# Design review: a minibinder against molybdopterin synthase sulfur carrier subunit

The target was the molybdopterin synthase sulfur carrier subunit from Alphaproteobacteria.

Target sequence: MAKVKVTLTTGTALQFTDGATEVHVEARNADQMVKALEARFPGLGTAIEQTMSIAIDGVILPDAFLEKVDEDSEISILPKIGGGKKISNSKTY

Starting binder sequence: HLSLEYVALYEEIIAILIKRFKKKGVEKLSPSQKKSFKIMEIIVNKGFLNMSKKEKKELLKEAEPLAKEGNEQAKLIVNMIRSYLN

Structure prediction before any mutation:
């Protein structure tokens, strides 16, 4: 297990972490990281799986693989934009 | 209205990615990722809304083949430019 720093966009932070754009969790891979984030910030892990992307060292990963992470990893959680579904809101305000 | 809010979000995401690439060393990137990194730098340094339509179309032409290769940063760039110009 390593202490991993996770960076969030400001909107994600306001919604899930009380505005903290950098948080730390113990994990050795991305799956464990998402679970740890969910445990600390209810709803965040689910949101990551459903509506967000994970980037490691600036590289966006298209799927949640068992990618290894450690304390040197630069992890970012990034909203997906432009999903195109009805609920992603061609019309919603 | 809504596209302007998405421009700000895109720029925040791009700035985060650039910072991580710089911290980890851009020399470690693949050739495709180096190209998308340079495009992202242009966007952040100039400001997306300050770029002319011609400049945006030129970046789109550079990013499209990278996106087709599976470069996720280039897909982000393509989505940003196409969403704005449409």
């Amino acid at each position: 297990m390593a202490k991993v720093k996770v960076t969030l966009t400001t909107g994600t932070a306001l919604q899930f972490t009380d505005g903290a754009t950098e948080v730390h969790v113990e994990a050795r891979n991305a799956d464990q990281m998402v679970k740890a984030l969910e445990a600390r910030f209810p709803g965040l892990g689910t949101a990551i799986e459903q509506t967000m992307s994970i980037a490691i060292d600036g590289v966006i990963l298209p799927d949640a693989f068992l990618e290894k992470v450690d304390e040197d990893s630069e992890i970012s959680i990034l909203p997906k934009i432009g999903g195109g579904k009805k609920i992603s809101n061609s019309k919603t305000y | 209205h809504l596209s302007l809010e998405y421009v700000a979000l895109y720029e925040e995401i791009i700035a985060i990615l650039i910072k991580r690439f710089k911290k980890k060393g851009v020399e470690k990137l693949s050739p495709s990722q180096k190209k998308s990194f340079k495009i992202m730098e242009i966007i952040v340094n100039k400001g997306f809304l300050n770029m002319s339509k011609k400049e945006k179309k030129e970046l789109l032409k550079e990013a499209e083949p990278l996106a087709k290769e599976g470069n996720e940063q280039a897909k982000l760039i393509v989505n940003m430019i196409r969403s704005y110009l449409n």

All structures and effects on binding described here came from computation, not from experiment.

## 1. p.Arg20Lys

The edit p.Arg20Lys was predicted to strengthen binding greatly. In binder helix 1, Arg20 had hydrogen-bonded to target Thr7, formed a salt bridge with Glu74 and rested against Asp57 and Gly58. Lysine kept the Thr7 and Glu74 interactions but left Asp57 and Gly58, and sat near the target's positively charged Lys5. Elsewhere, binder Ile16 reached target Thr7, while binder Gln73 met target Val59 and moved its hydrogen bond from the backbone of Gly58 to that of Ile60. The slimmer side chain may have let the surrounding interface settle better. This mutant became the parent sequence.

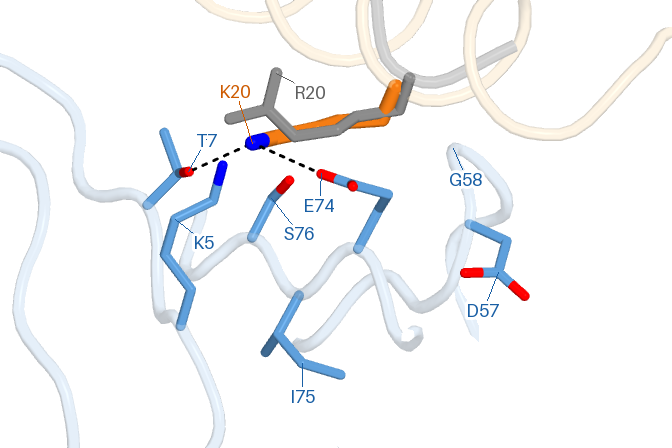
The p.Arg20Lys site, with the old side chain in gray, the new one in orange and target residues including Lys5, Thr7 and Glu74 in blue. Throughout, dashed lines are the polar contacts of just the one model drawn; a bond that most other predictions lack is treated as absent in the text.

## 2. p.Gln73Asn

With p.Gln73Asn, computed binding went up sharply. Gln73, in binder helix 4, had lain against target Val59 and Ile60 and hydrogen-bonded to the Ile60 backbone. Asparagine gave up Val59 but bonded to the backbones of both Gly58 and Ile60. Its shorter, less flexible side chain probably held the amide at a better distance from this loop. The edit was carried forward.

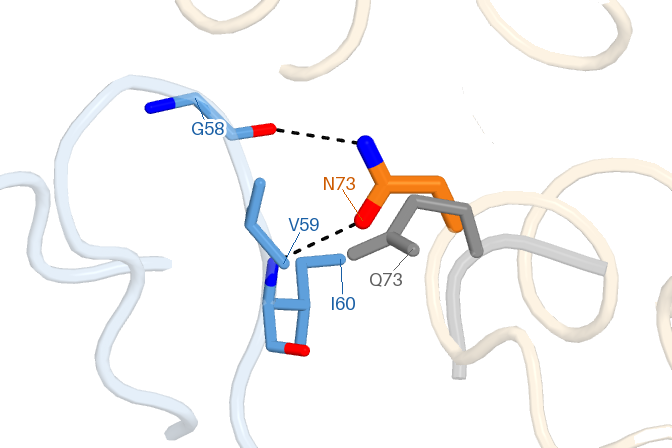
The p.Gln73Asn site beside target Gly58, Val59 and Ile60.

## 3. p.Met51Ile

Computed binding was essentially unchanged by p.Met51Ile. Neither side chain at this binder loop position made lasting contact with the target, which likely explained the indifference. The parent sequence was kept.

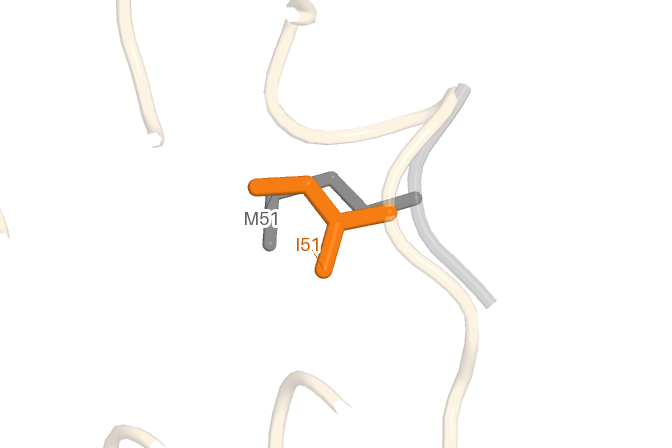
The p.Met51Ile site, with no target residue near enough to draw.

## 4. p.Leu17Tyr

The predicted effect of p.Leu17Tyr was strongly negative. Leu17, in binder helix 1, had nestled against target Gly58, Ile60 and Leu78. The mutant could not be placed reliably on the target, so its contacts were unknown. A larger, rigid ring with a polar tip plausibly did not fit this nonpolar patch. Leucine stayed.

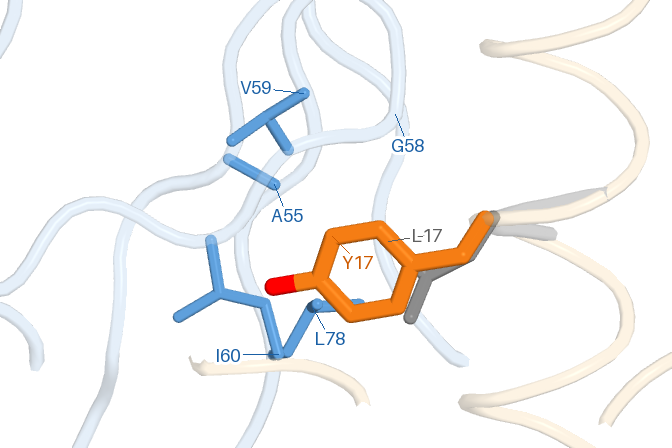
The p.Leu17Tyr mutant overlaid on the parent pose, near target Gly58, Ile60 and Leu78.

## 5. p.Glu12Arg

The edit p.Glu12Arg was predicted to weaken binding severely. From helix 1, binder Glu12 had leaned on target Thr9 and Thr10 and hydrogen-bonded to the backbone and side chain of Thr10. No dependable bound structure emerged for the mutant. A carboxylate can accept hydrogen bonds from a backbone NH and a hydroxyl, whereas arginine is a bulkier donor, so this anchor was probably lost. The edit was dropped.

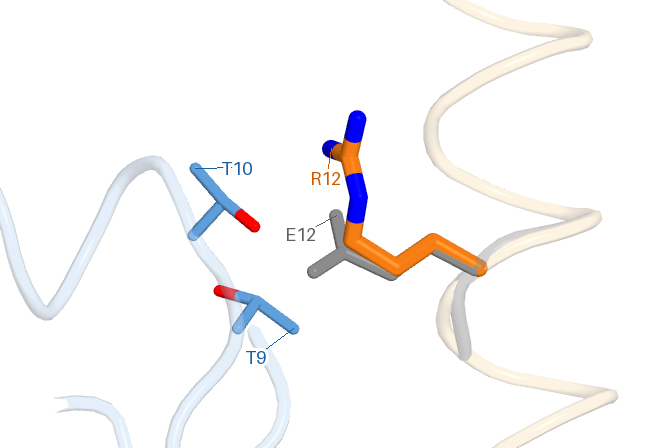
The p.Glu12Arg mutant overlaid on the parent pose, beside target Thr9 and Thr10.

## 6. p.Lys24Asn

Computed binding went down with p.Lys24Asn. Lys24, in binder helix 1, had formed a salt bridge with target Asp57, touched Glu74 and hydrogen-bonded to the Asp72 backbone. Asparagine reached only Asp57, with a hydrogen bond in place of the salt bridge. This acidic patch appeared to prefer lysine's length and charge, and the parent sequence stood.

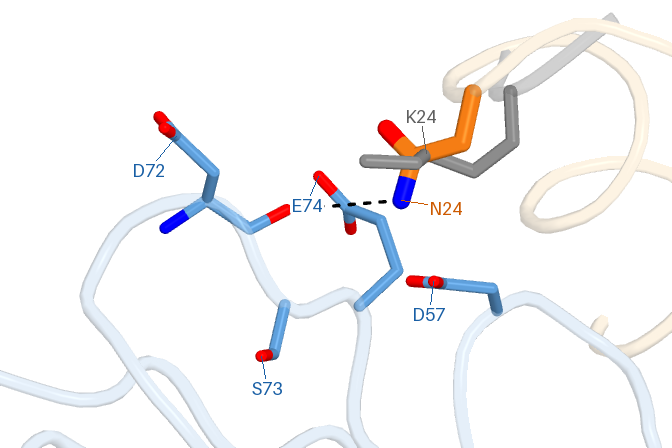
The p.Lys24Asn site with target Asp57, Asp72 and Glu74.

## 7. p.Ile13Asn + p.Ile16Gln + p.Lys24Arg + p.Asn86Met

Together, p.Ile13Asn + p.Ile16Gln + p.Lys24Arg + p.Asn86Met had a large negative predicted effect. In binder helix 1, Ile13 had covered target Leu78, Pro79 and Ile81, and Ile16 had covered target Thr7, Thr9 and Leu78. Binder Lys24 had served the acidic patch, while the terminal Asn86 had no stable partner. The mutant's placement was uncertain. Putting polar amides against a largely hydrophobic surface was a likely cause, although no edit was isolated. None was kept.

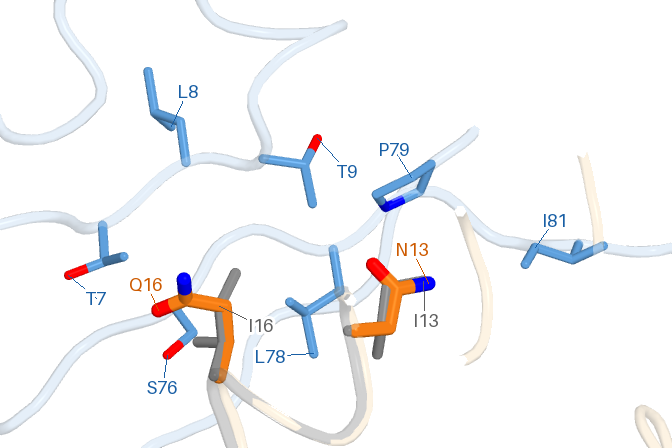
The p.Ile13Asn + p.Ile16Gln edits overlaid on the parent pose, near target Thr7, Thr9, Leu78, Pro79 and Ile81.

## 8. p.Leu9Val + p.Phe21Tyr + p.Lys24Ala + p.Leu76Tyr

For p.Leu9Val + p.Phe21Tyr + p.Lys24Ala + p.Leu76Tyr, computed binding went down steeply. In binder helix 1, Val9 kept target Ile81 but fell short of Thr9 and Pro79. Binder Tyr21 only grazed target Asp57 and Gly58, where phenylalanine had pressed against both and Val59. Binder Ala24 still touched target Asp57 but lost lysine's polar interactions. Binder Ile13 and Ile16 also parted from target Ile81 and Leu78, respectively.

There were new contacts too. Binder Tyr76, in helix 4, stayed on target Ile60 and added hydrogen bonds to Ser53 and the Pro79 backbone, and binder Phe37 met target Gly58. These apparently did not repay the losses along helix 1, though the edits could not be judged separately. The set was discarded.

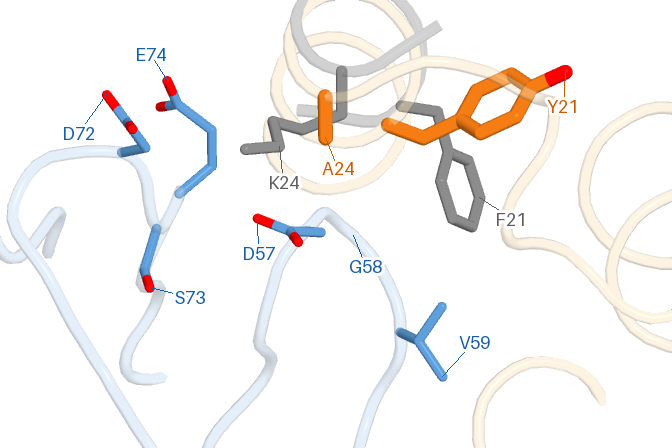
The p.Phe21Tyr + p.Lys24Ala sites with target Asp57, Gly58, Val59, Asp72 and Glu74.

## 9. p.Phe21Gln + p.Met51Ile + p.Glu62Ile + p.Ala67Glu

The combination p.Phe21Gln + p.Met51Ile + p.Glu62Ile + p.Ala67Glu was predicted to strengthen binding. Binder Gln21 gave up phenylalanine's contacts with target Asp57 and Val59, but stayed against Gly58 and hydrogen-bonded to its backbone. Binder positions 51, in a loop, and 62 and 67, in helix 3, had no persistent target contact before or after. The new hydrogen bond was a plausible source of the gain, but no mutant tested it alone. All four edits entered the parent sequence.

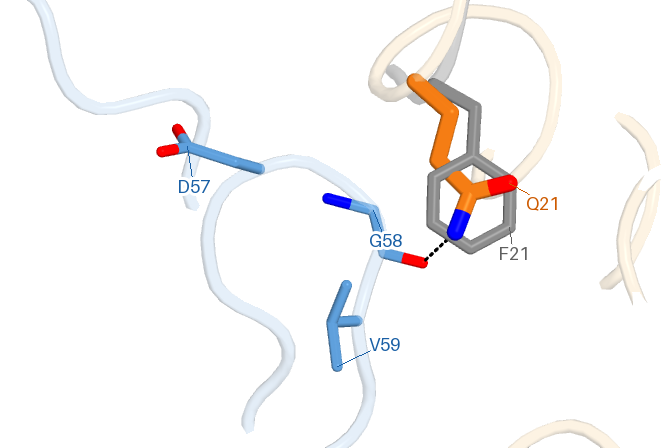
The p.Phe21Gln site with target Asp57, Gly58 and Val59.

## 10. p.Tyr6Met

The edit p.Tyr6Met had a strongly negative predicted effect. Tyr6, early in binder helix 1, had rested on target Ile81. Methionine kept that contact and added Pro79, so the contacts did not explain the decline. Tyrosine was retained.

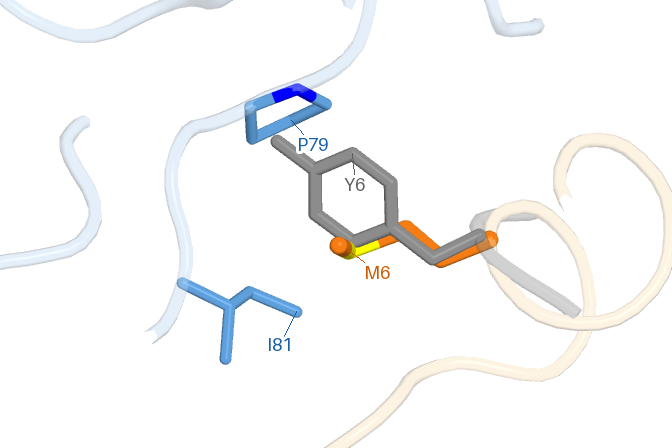
The p.Tyr6Met site with target Pro79 and Ile81, the parent binder overlaid on the mutant's pose.

## 11. p.Leu76Arg

With p.Leu76Arg, computed binding went far down. Leu76, in binder helix 4, had only brushed target Ile60 in this parent sequence, yet the mutant yielded no trustworthy complex. That light contact offered little explanation. A long, charged side chain may have been hard to accommodate beside Ile60, or may have disturbed the binder's own packing. The edit was not adopted.

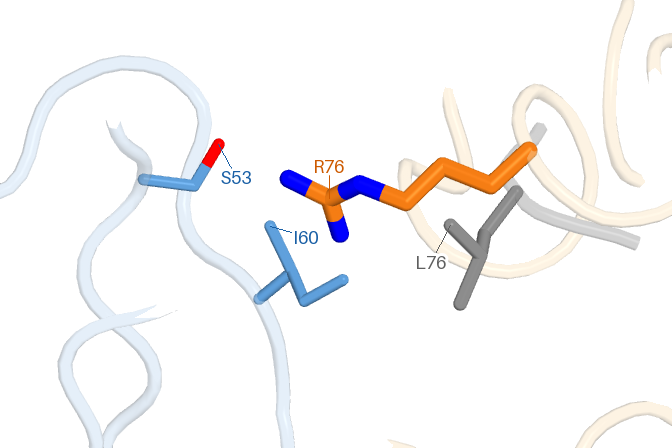
The p.Leu76Arg mutant overlaid on the parent pose, near target Ser53 and Ile60.

## 12. p.Glu5Ile + p.Glu12Lys + p.Lys20Arg + p.Gln21Val

The set p.Glu5Ile + p.Glu12Lys + p.Lys20Arg + p.Gln21Val was predicted to weaken binding greatly. All lay in helix 1, and the binder shifted on the target. Binder Ile5 lost a glancing contact with target Tyr93, and binder Lys12 let go of target Thr9 and Thr10. Binder Arg20 left target Thr7 and Glu74 to touch Asp57 and hydrogen-bond to Ser76, while binder Val21 met target Gly58 without bonding to its backbone. Binder Leu9 also lost target Pro79, and binder Ile16 lost target Thr7 and Thr9. The result agreed with the earlier preferences for Glu12 and Lys20, without singling out a cause. The parent sequence remained.

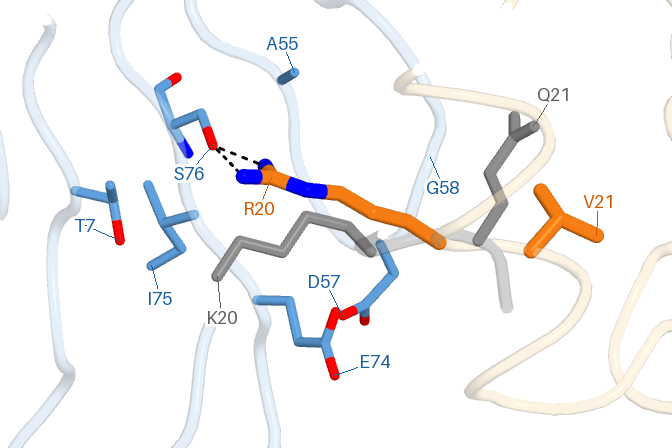
The p.Lys20Arg + p.Gln21Val sites with target Thr7, Asp57, Gly58, Glu74 and Ser76.

## 13. p.Tyr6Asp

The predicted effect of p.Tyr6Asp was roughly neutral. Aspartate still touched target Ile81, and binder Leu76 settled against target Ile60. An aromatic ring therefore seemed unnecessary at binder position 6, although the contacts left unclear why aspartate was tolerated and methionine was not. The parent sequence kept tyrosine.

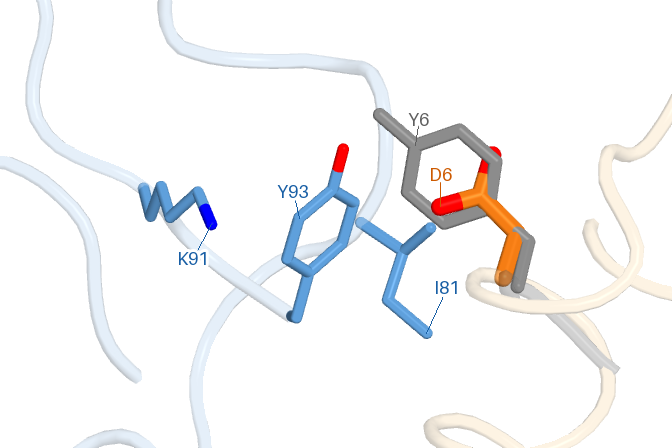
The p.Tyr6Asp site with target Ile81, Lys91 and Tyr93.

## 14. p.Leu4Lys

Computed binding held about level with p.Leu4Lys. Although in binder helix 1, position 4 did not consistently engage the target with either side chain, which probably left room for a charge. The edit was not carried forward.

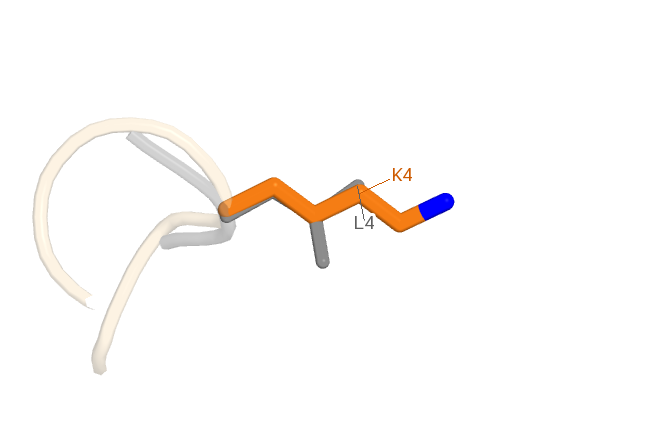
The p.Leu4Lys site, with no target residue within drawing range.

## 15. p.Leu9Met

The edit p.Leu9Met was predicted to leave binding much the same. Binder Leu9 had lain against target Pro79 and Ile81, and methionine kept only Ile81. A flexible hydrophobic side chain of similar size apparently served about as well. The parent sequence was unchanged.

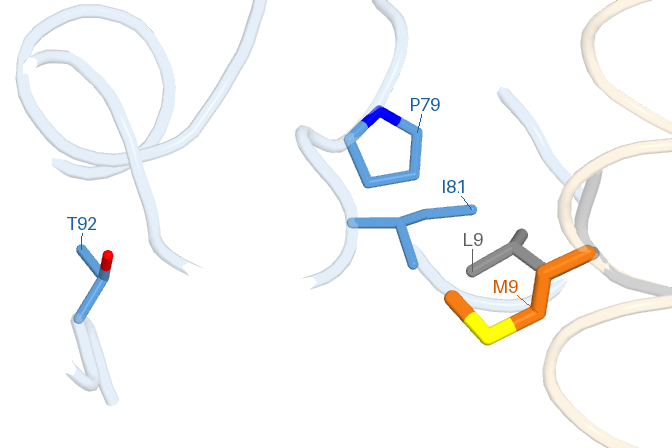
The p.Leu9Met site with target Pro79, Ile81 and Thr92.

## 16. p.Leu4Glu + p.Glu12Arg + p.Lys24Arg + p.Asn73Gln

Under p.Leu4Glu + p.Glu12Arg + p.Lys24Arg + p.Asn73Gln, computed binding went down by a wide margin. Binder Leu4 had no regular target partner, but binder Glu12 had held target Thr10, Lys24 the target's acidic patch, and Asn73 the target backbone at Gly58 and Ile60. The mutant could not be positioned with confidence. Arg12 and Gln73 had each fared much worse in single-edit comparisons and could have accounted for the loss, leaving the effect of Arg24 unresolved. The edits were set aside.

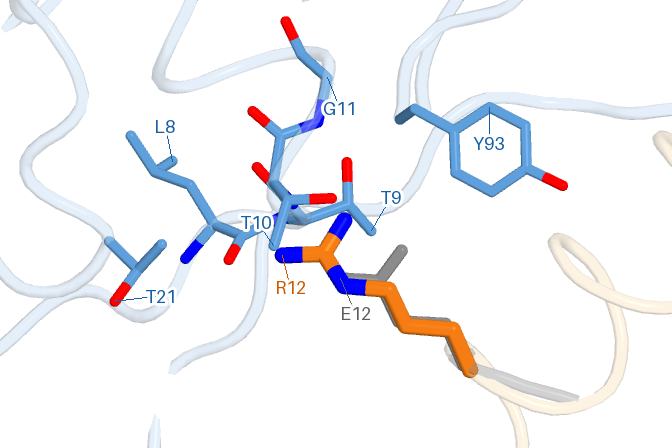
The p.Glu12Arg edit overlaid on the parent pose, near target Thr9, Thr10 and Gly11.

## What the predictions favored

The best design was mutant 9, with far stronger predicted binding than the start and a confidently modelled interface. It carried p.Arg20Lys + p.Phe21Gln + p.Met51Ile + p.Glu62Ile + p.Ala67Glu + p.Gln73Asn.

Final binder sequence: HLSLEYVALYEEIIAILIKKQKKKGVEKLSPSQKKSFKIMEIIVNKGFLNISKKEKKELLKIAEPLEKEGNENAKLIVNMIRSYLN

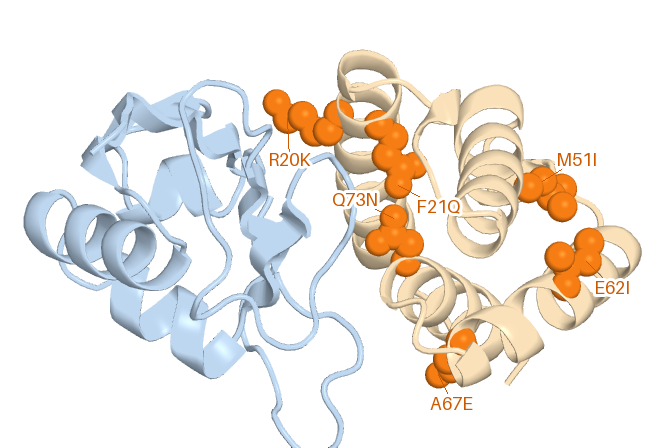
The whole final complex, with the target pale blue, the binder pale orange and side chains that differ from the start as orange spheres.

The predictions favored a binder whose helix 1 presented an aliphatic face, made of Leu9, Ile13, Ile16 and Leu17, to target Ile60, Leu78, Pro79 and Ile81. Methionine also served at position 9, and binder Tyr6 and Tyr10 lay against target Ile81.

Around that face, they favored polar side chains of suitable reach. Binder Glu12 accepted hydrogen bonds from target Thr10, binder Lys20 outperformed arginine beside target Thr7 and Glu74, and binder Lys24 paired with target Asp57. Amides suited the target backbone at Gly58 and Ile60, with direct evidence for binder Asn73 and only combined evidence for Gln21. Binder positions 4 and 51 tolerated the single edits tried.

On the binder, the predictions argued against a positive charge at 12 or 76, a bulky ring at 17, a short neutral residue at 24, methionine at 6 and, less certainly, polar residues at 13 and 16.